# Shaping a minibinder against a Dyella DUF2845 protein

The starting design is a 93-residue helical minibinder that rests its fourth helix and one loop against the strands and loops of a DUF2845 domain-containing protein from an unclassified Dyella. All structures and effects described here are predictions from a structural model, plausible but not verified by measurement.

Target sequence: MRRLVLMSVLALASVAAHAASTLRIGSQVLTVGESASRAIQLLGEPSFKEPIETRHGGYVGQRWQYQRENSQVTTLTVIGGKVTKIEELSN

Starting binder: EPPPKIEDYNEEQAAVLDEFLEAVDKGEPLSDEQFEEVRELMILAYKLAGLDIDELLEKWDRDPRAFSYEELRDNVRSVKNLLEYFAEEAEAQ

Predicted starting complex, target first:
């Protein structure tokens, strides 16, 4: 009986994360390929950082999350000191 | 020429990295062929990540045996992790 409940719960509707090559911050722009230092200069310290690991536990880099205006969340993928991906999620 | 893509990374090349790391962990000698194969995979990983490899390649091309085994392990583990990450991302698309 309990096993049926576990199997049915995780069909979550996808919240579409929007991958972008640029992020506007006021009159300035952060572009994929720019340094992590530039990201901090434009956005400040992230609200949250978490490591990115392969399925076997190998360290790759970090995800940096920023709470933006109007409940927007921006996630940066940072590898080797560079921004390699920008994802925007609106709530 | 088009830049390297993650599709250029296969199981034979993953074995190259694993065998290199195993030899380093055991303190065994490394062949010139192993250094050349790893060099190509370093280039692939750094290009996929958008990282600058020039300084590393200058040192590697001058004398890859000047690196300590600890330095070799750290560099090649990072390369392996990057390639696995990009392969996992490509499969999740």
């Amino acid at each position: 009986m309990r096993r049926l409940v576990l199997m049915s719960v995780l069909a979550l509707a996808s919240v579409a994360a929007h991958a972008a090559s640029t992020l506007r911050i006021g009159s300035q722009v952060l572009t994929v390929g720019e340094s992590a230092s530039r990201a901090i200069q434009l956005l400040g310290e992230p609200s949250f950082k978490e490591p990115i690991e392969t399925r076997h536990g190998g360290y790759v880099g970090q995800r940096w999350q920023y709470q933006r205006e109007n409940s927007q969340v921006t996630t940066l993928t940072v590898i080797g000191g560079k921004v390699t991906k920008i994802e925007e999620l609106s709530n | 020429e088009p830049p390297p893509k993650i599709e250029d990374y296969n199981e034979e090349q993953a074995a190259v990295l694993d065998e290199f790391l195993e030899a380093v962990d055991k303190g065994e000698p490394l062949s010139d062929e192993q250094f050349e194969e790893v060099r190509e995979l370093m280039i692939l990983a750094y290009k996929l990540a958008g990282l600058d490899i020039d300084e590393l390649l200058e040192k590697w091309d001058r004398d890859p045996r000047a690196f300590s085994y600890e330095e070799l392990r750290d560099n090649v583990r990072s390369v392996k992790n990057l390639l696995e990450y990009f392969a996992e991302e490509a499969e999740a698309q």

On binder helix 4, Y85 lies against the hydrophobic target residues I52, V60 and I79, and L82 also meets I79. Binder N81 sits against target G58 and Y59, hydrogen-bonding to the Y59 backbone. Binder E84 and E88 contact target T54, while E88 and E89 form salt bridges with target R55 and K85, respectively. From the loop, binder L51 reaches target I79, G80 and K82.

Every substitution is in the binder, and each variant is compared with the template, the best design so far.

## The contacts around target I79

With A49S+L82A, predicted affinity decreases sharply from the template's, and the model finds no reliable binding mode. A49, in helix 2, only grazes target T84, whereas L82 rests on target I79. Alanine probably cannot reach as far, though the serine may also contribute.

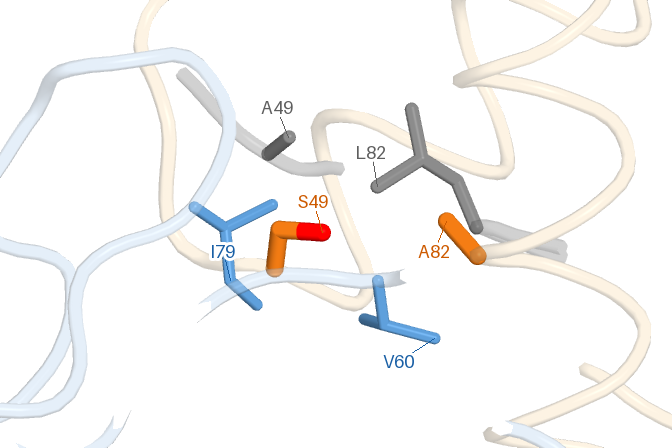
A49S+L82A near target V60 and I79, with old side chains in gray, new ones in orange and target residues in blue. Each close-up shows one of several predicted models, with close polar atoms joined by dashes; the discussion ignores those that don't recur across predictions.

L51V+N81L+L82E is expected to lower affinity greatly, leaving the binder's placement uncertain. Valine shortens the loop side chain, leucine lacks the amide that N81 offers the target Y59 backbone, and glutamate puts charge where L82 meets target I79. Any of these could be costly.

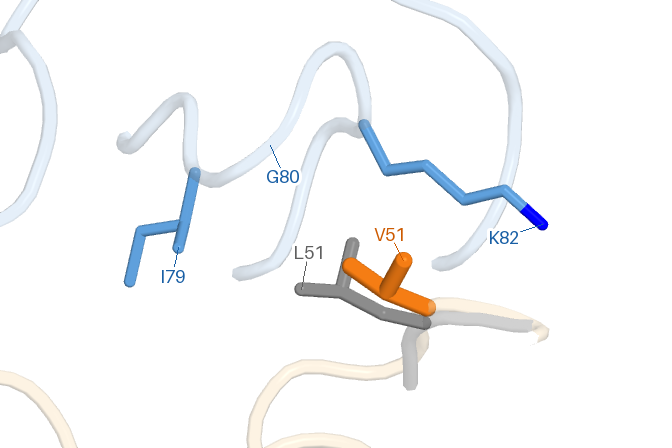
L51V, laid onto the template's pose, near target I79, G80 and K82.

The Y85H+E88I+E91D variant is predicted to bind far worse and does not dock convincingly. Histidine offers the target's hydrophobic patch a smaller, more polar ring, and isoleucine cannot keep the salt bridge from E88 to target R55. Binder E91 only brushes that arginine in the template.

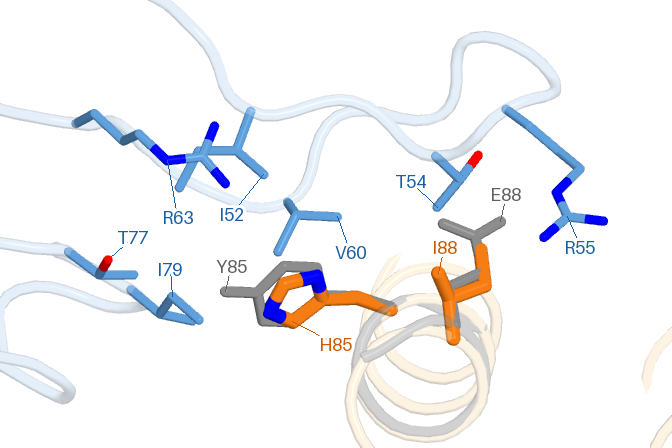
Y85H+E88I, laid onto the template's pose, near target I52, R55, V60 and I79.

Predicted affinity for the F86Y+A87L variant goes up. Neither helix 4 position had a lasting target contact, and now Y86 just skims target I79 while L87 still makes none. Binder E88 even loses its salt bridge to target R55, so the contacts do not explain the gain. This variant becomes the template.

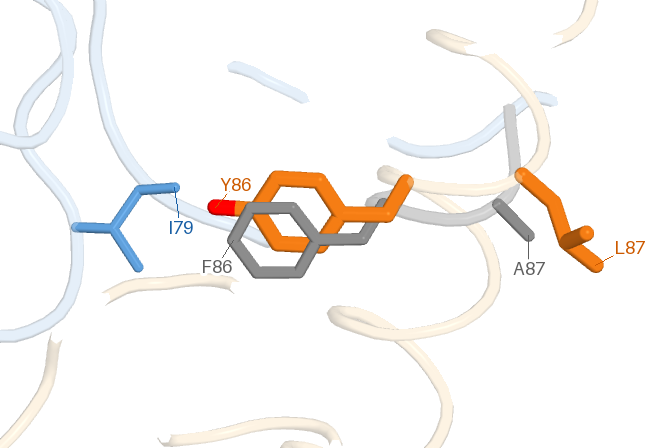
F86Y+A87L beside target I79.

For L51W+L82I, computed affinity declines steeply, with no dependable pose. A bulky indole replaces the leucine lying against target I79 and K82, and a β-branched side chain, less suited to a helix, replaces L82 at target I79. Their effects cannot be separated here.

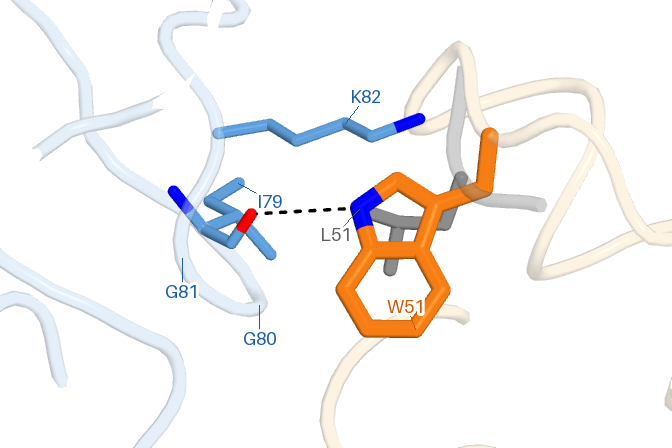
L51W near target I79, G80, G81 and K82.

## The polar side of helix 4

Variant E84I+E88F+E89Y has far lower predicted affinity than the template and no settled position on the target. The glutamates it removes supply contacts with target T54 and R55 and the salt bridge to target K85. Largely hydrophobic replacements are plausibly a poor match for this polar, positively charged edge.

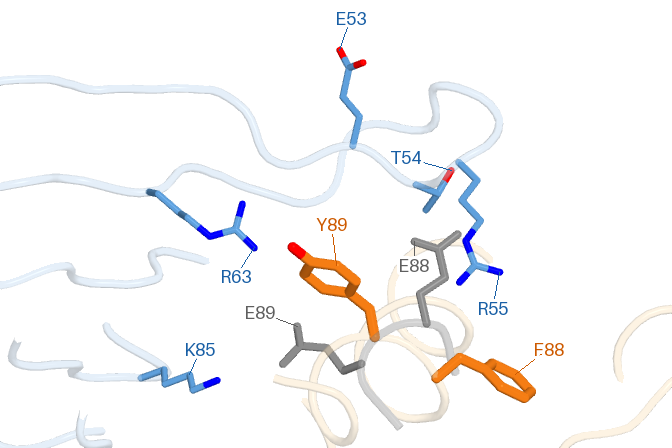
E88F+E89Y, laid onto the template's pose, near target T54, R55 and K85.

After N81Q+L82I, modelled affinity decreases sharply, and the docking becomes unreliable. Glutamine moves the amide one carbon farther out, which may disturb the hydrogen bond to the target Y59 backbone, while isoleucine again reshapes the contact with target I79.

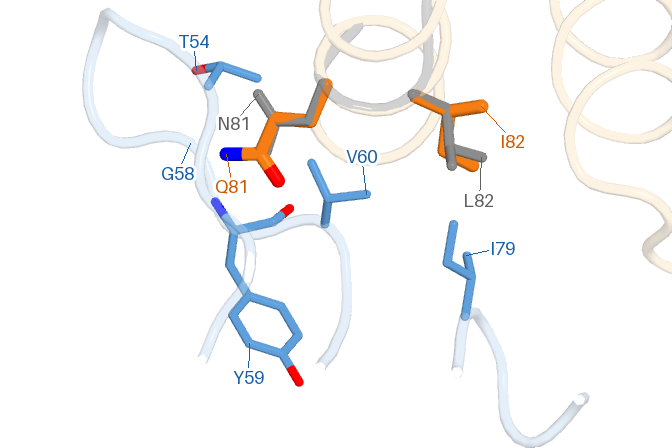
N81Q+L82I, laid onto the template's pose, near target G58, Y59, V60 and I79.

K80R+N81Q is expected to weaken binding greatly, again without a trustworthy pose. Binder K80 has no regular target contact, and arginine keeps its charge. Suspicion therefore falls on position 81, where asparagine may fit better against target G58 and Y59 in this template.

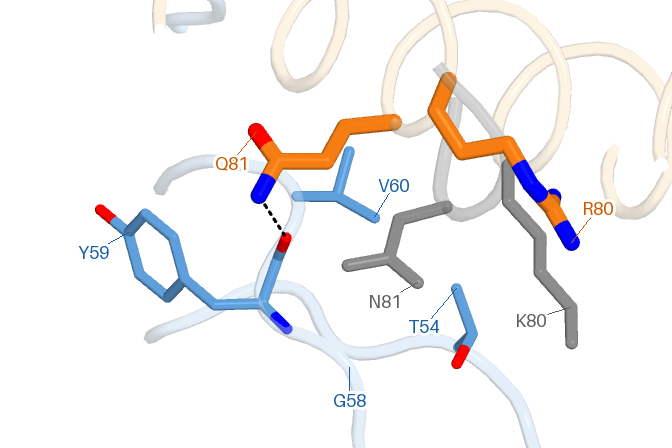
K80R+N81Q near target T54, G58, Y59 and V60.

## The loop and the middle of helix 4

The L51W+S78T+Y86F variant is predicted to bind better and becomes the template. Where L51 met target I79 and K82, W51 spreads across target V32, G33, K82 and T84 and hydrogen-bonds to the V83 backbone. A broad ring with a hydrogen-bond donor suits such a mixed surface. Binder T78 adds a contact with target G80 that serine lacked, and the restored F86 lightly touches target T84.

Helix 4 also settles differently. Binder N81 leaves target G58 and Y59 for V60, Y85 gains target T77, and E84 loosens from target T54. No single substitution can take the credit, but the earlier loss with L51W+L82I evidently depended on the surrounding residues.

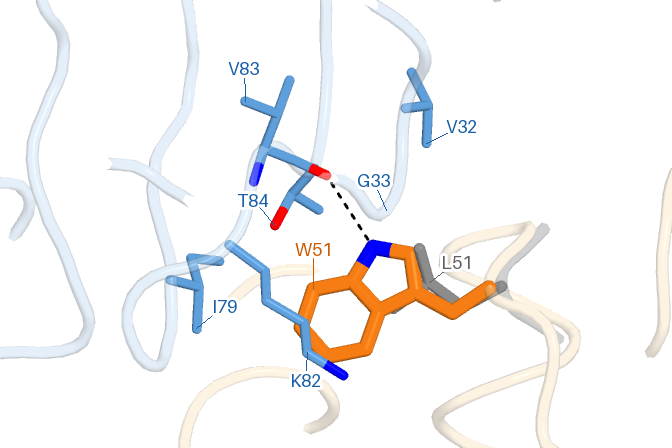
L51W, with the old binder laid onto the new pose, near target V32, G33, K82, V83 and T84.

When K80R+N81Q is tried on this template, predicted affinity goes up, and the pair is carried forward. R80 still stays clear of the target, Q81 lies against target V60 as N81 did, and binder Y85 gains a contact with V60. The likely reason for the reversal is that position 81 no longer has a hydrogen bond to target Y59 to lose, so a longer side chain can fit.

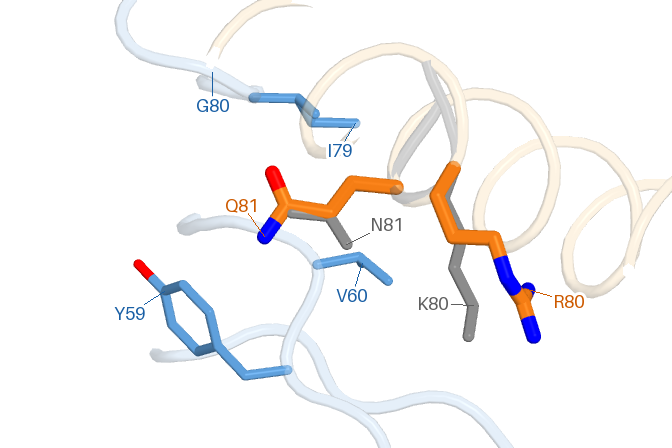
K80R+N81Q near target Y59, V60, I79 and G80.

## The interface rim and binder scaffold

For Y46R+E84R+L87N, expected affinity declines heavily, and no clear complex emerges. Binder Y46 only grazes target K82, E84 skims target T54, H56 and V60, and L87 makes no sustained contact. Such light contacts explain little, though the new arginines may be unwelcome near target K82 and R55.

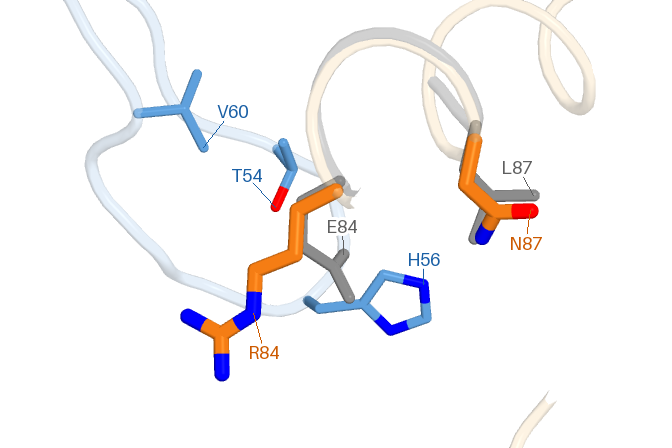
E84R+L87N, laid onto the template's pose, near target T54, H56 and V60.

Variant A49M+Y85E shows much lower predicted affinity, with its placement unresolved. In the template, Y85 covers target I52, V60, T77 and I79 and hydrogen-bonds to target K85. Glutamate would trade that ring for a charge on a mostly hydrophobic patch. Methionine might also crowd target V32 and T84, which A49 just reaches.

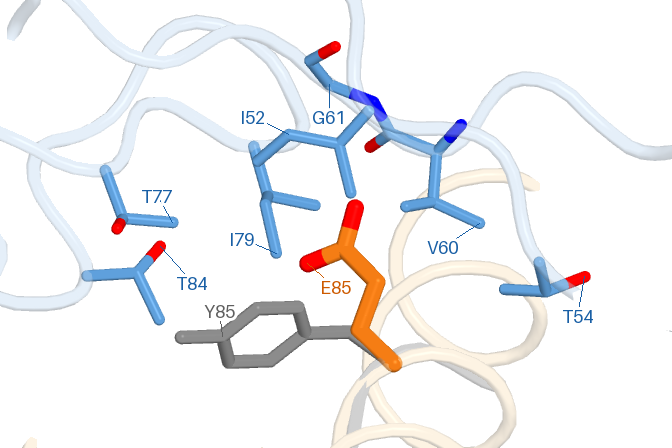
Y85E, laid onto the template's pose, near target I52, V60, T77 and I79.

Following L30P+E37K, predicted affinity is roughly maintained. Neither the loop position 30 nor the helix 2 position 37 engages the target before or after, which fits the neutral result. The template stays unchanged.

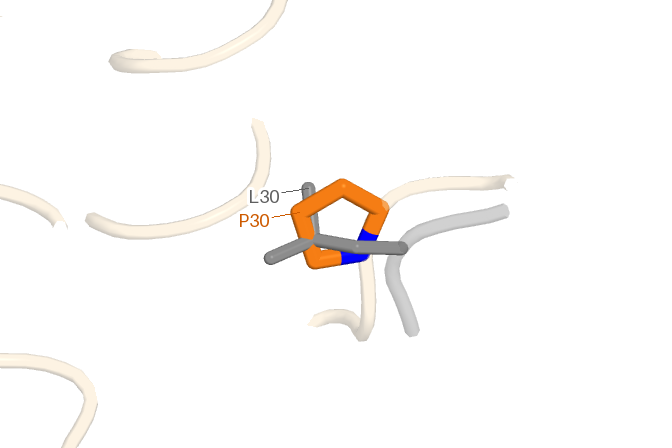
L30P, with no target residue close enough to be drawn.

## The aromatic contacts of helix 4 and the loop

E84Y+Y85L+E91F is expected to lower affinity, although the binder still docks. Y84 gains contacts with target H56 and G57, and binder E89 picks up a salt bridge to target R63. However, L85 keeps only target I79 from the tyrosine's broad footprint, and F91 merely leans on target R55, where E91 forms a salt bridge in the template. These losses appear to outweigh the gains.

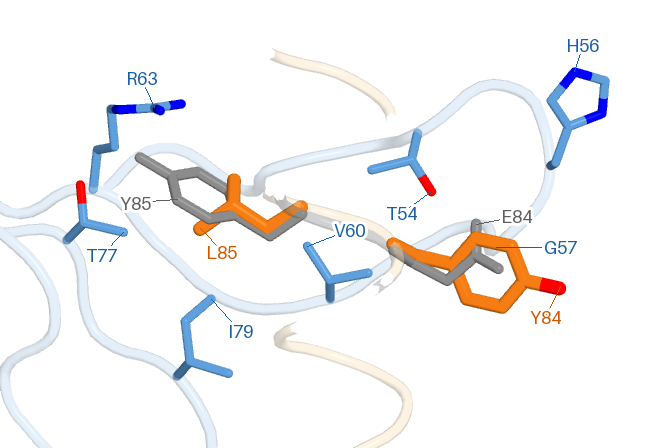
E84Y+Y85L near target H56, G57, V60, T77 and I79.

The W51E+Q81N variant is predicted to bind far worse, with no credible pose. Glutamate cannot cover target V32, G33, K82 and T84 as the indole does, despite the nearby lysine. The shorter asparagine at target V60 may add to the loss.

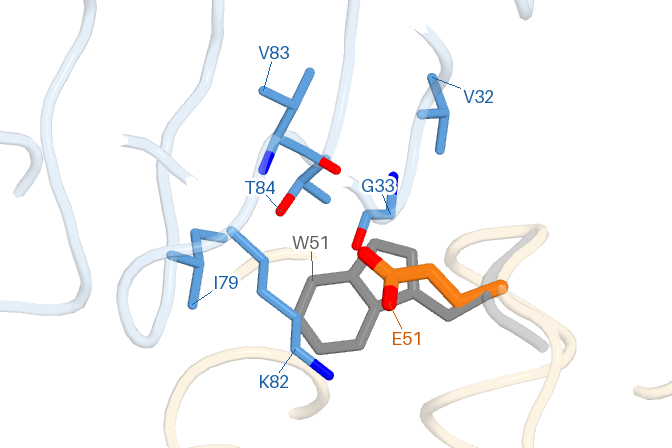
W51E, laid onto the template's pose, near target V32, G33, K82, V83 and T84.

Predicted affinity for W51G+Q81D goes down steeply, and the model cannot place the binder with confidence. Glycine removes the loop's large contact surface and probably makes it more flexible, while aspartate brings a charge toward hydrophobic target V60.

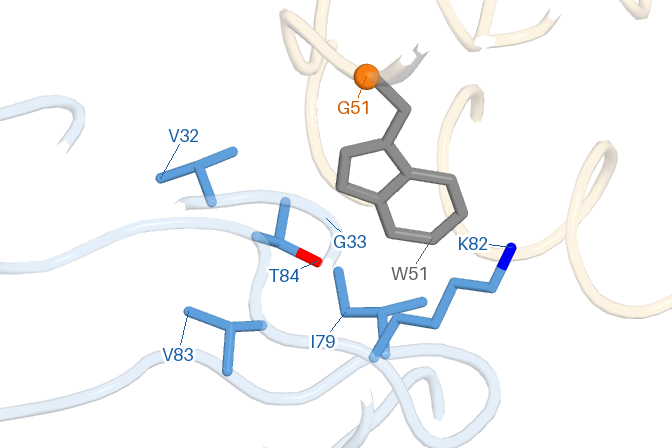
W51G, laid onto the template's pose, near target V32, G33, K82, V83 and T84.

For L21K+W51G+I53A, computed affinity declines drastically, and the binding mode is again undefined. Binder L21 in helix 1 and I53 in helix 3 have no persistent target contacts, though changing them could unsettle the fold. The missing tryptophan is the only direct interface loss and a likely cause.

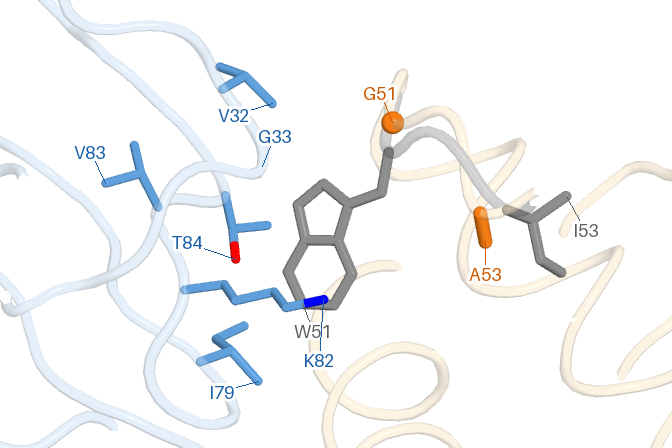
W51G+I53A, laid onto the template's pose, near target V32, G33, K82, V83 and T84.

## What the target wants

The best design carries L51W+S78T+K80R+N81Q+A87L. It has a confidently modelled interface and is predicted to bind far better than the starting design.

Final binder: EPPPKIEDYNEEQAAVLDEFLEAVDKGEPLSDEQFEEVRELMILAYKLAGWDIDELLEKWDRDPRAFSYEELRDNVRTVRQLLEYFLEEAEAQ

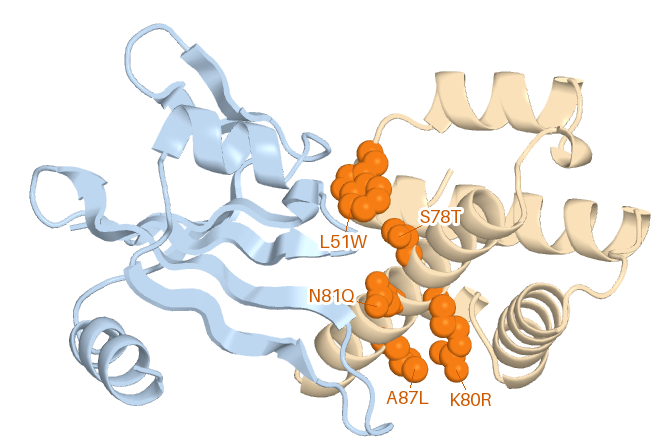
The final complex, with the target in pale blue, the binder in pale orange and side chains that differ from the start as orange spheres.

Every variant combines substitutions, so preferences at single positions are inferences. The predictions favor two aromatic anchors on the binder: W51 across target V32, G33, K82 and T84, and Y85 over target I52, V60, T77 and I79. Each pairs a broad ring with a hydrogen bond. Between them, the favored binder residues are leucine at 82 against target I79, threonine at 78 against target G80, and glutamine at 81 against target V60, the last only once the loop and helix have shifted. At the edge, binder glutamates 88, 89 and 91 suit target T54, R55 and K85.

The predictions argue against small or charged residues at either anchor, against replacing binder L82 even with isoleucine, and against trading the edge glutamates for hydrophobic residues. They also favor retesting a substitution after the pose changes, since the same pair can hurt one template and help another.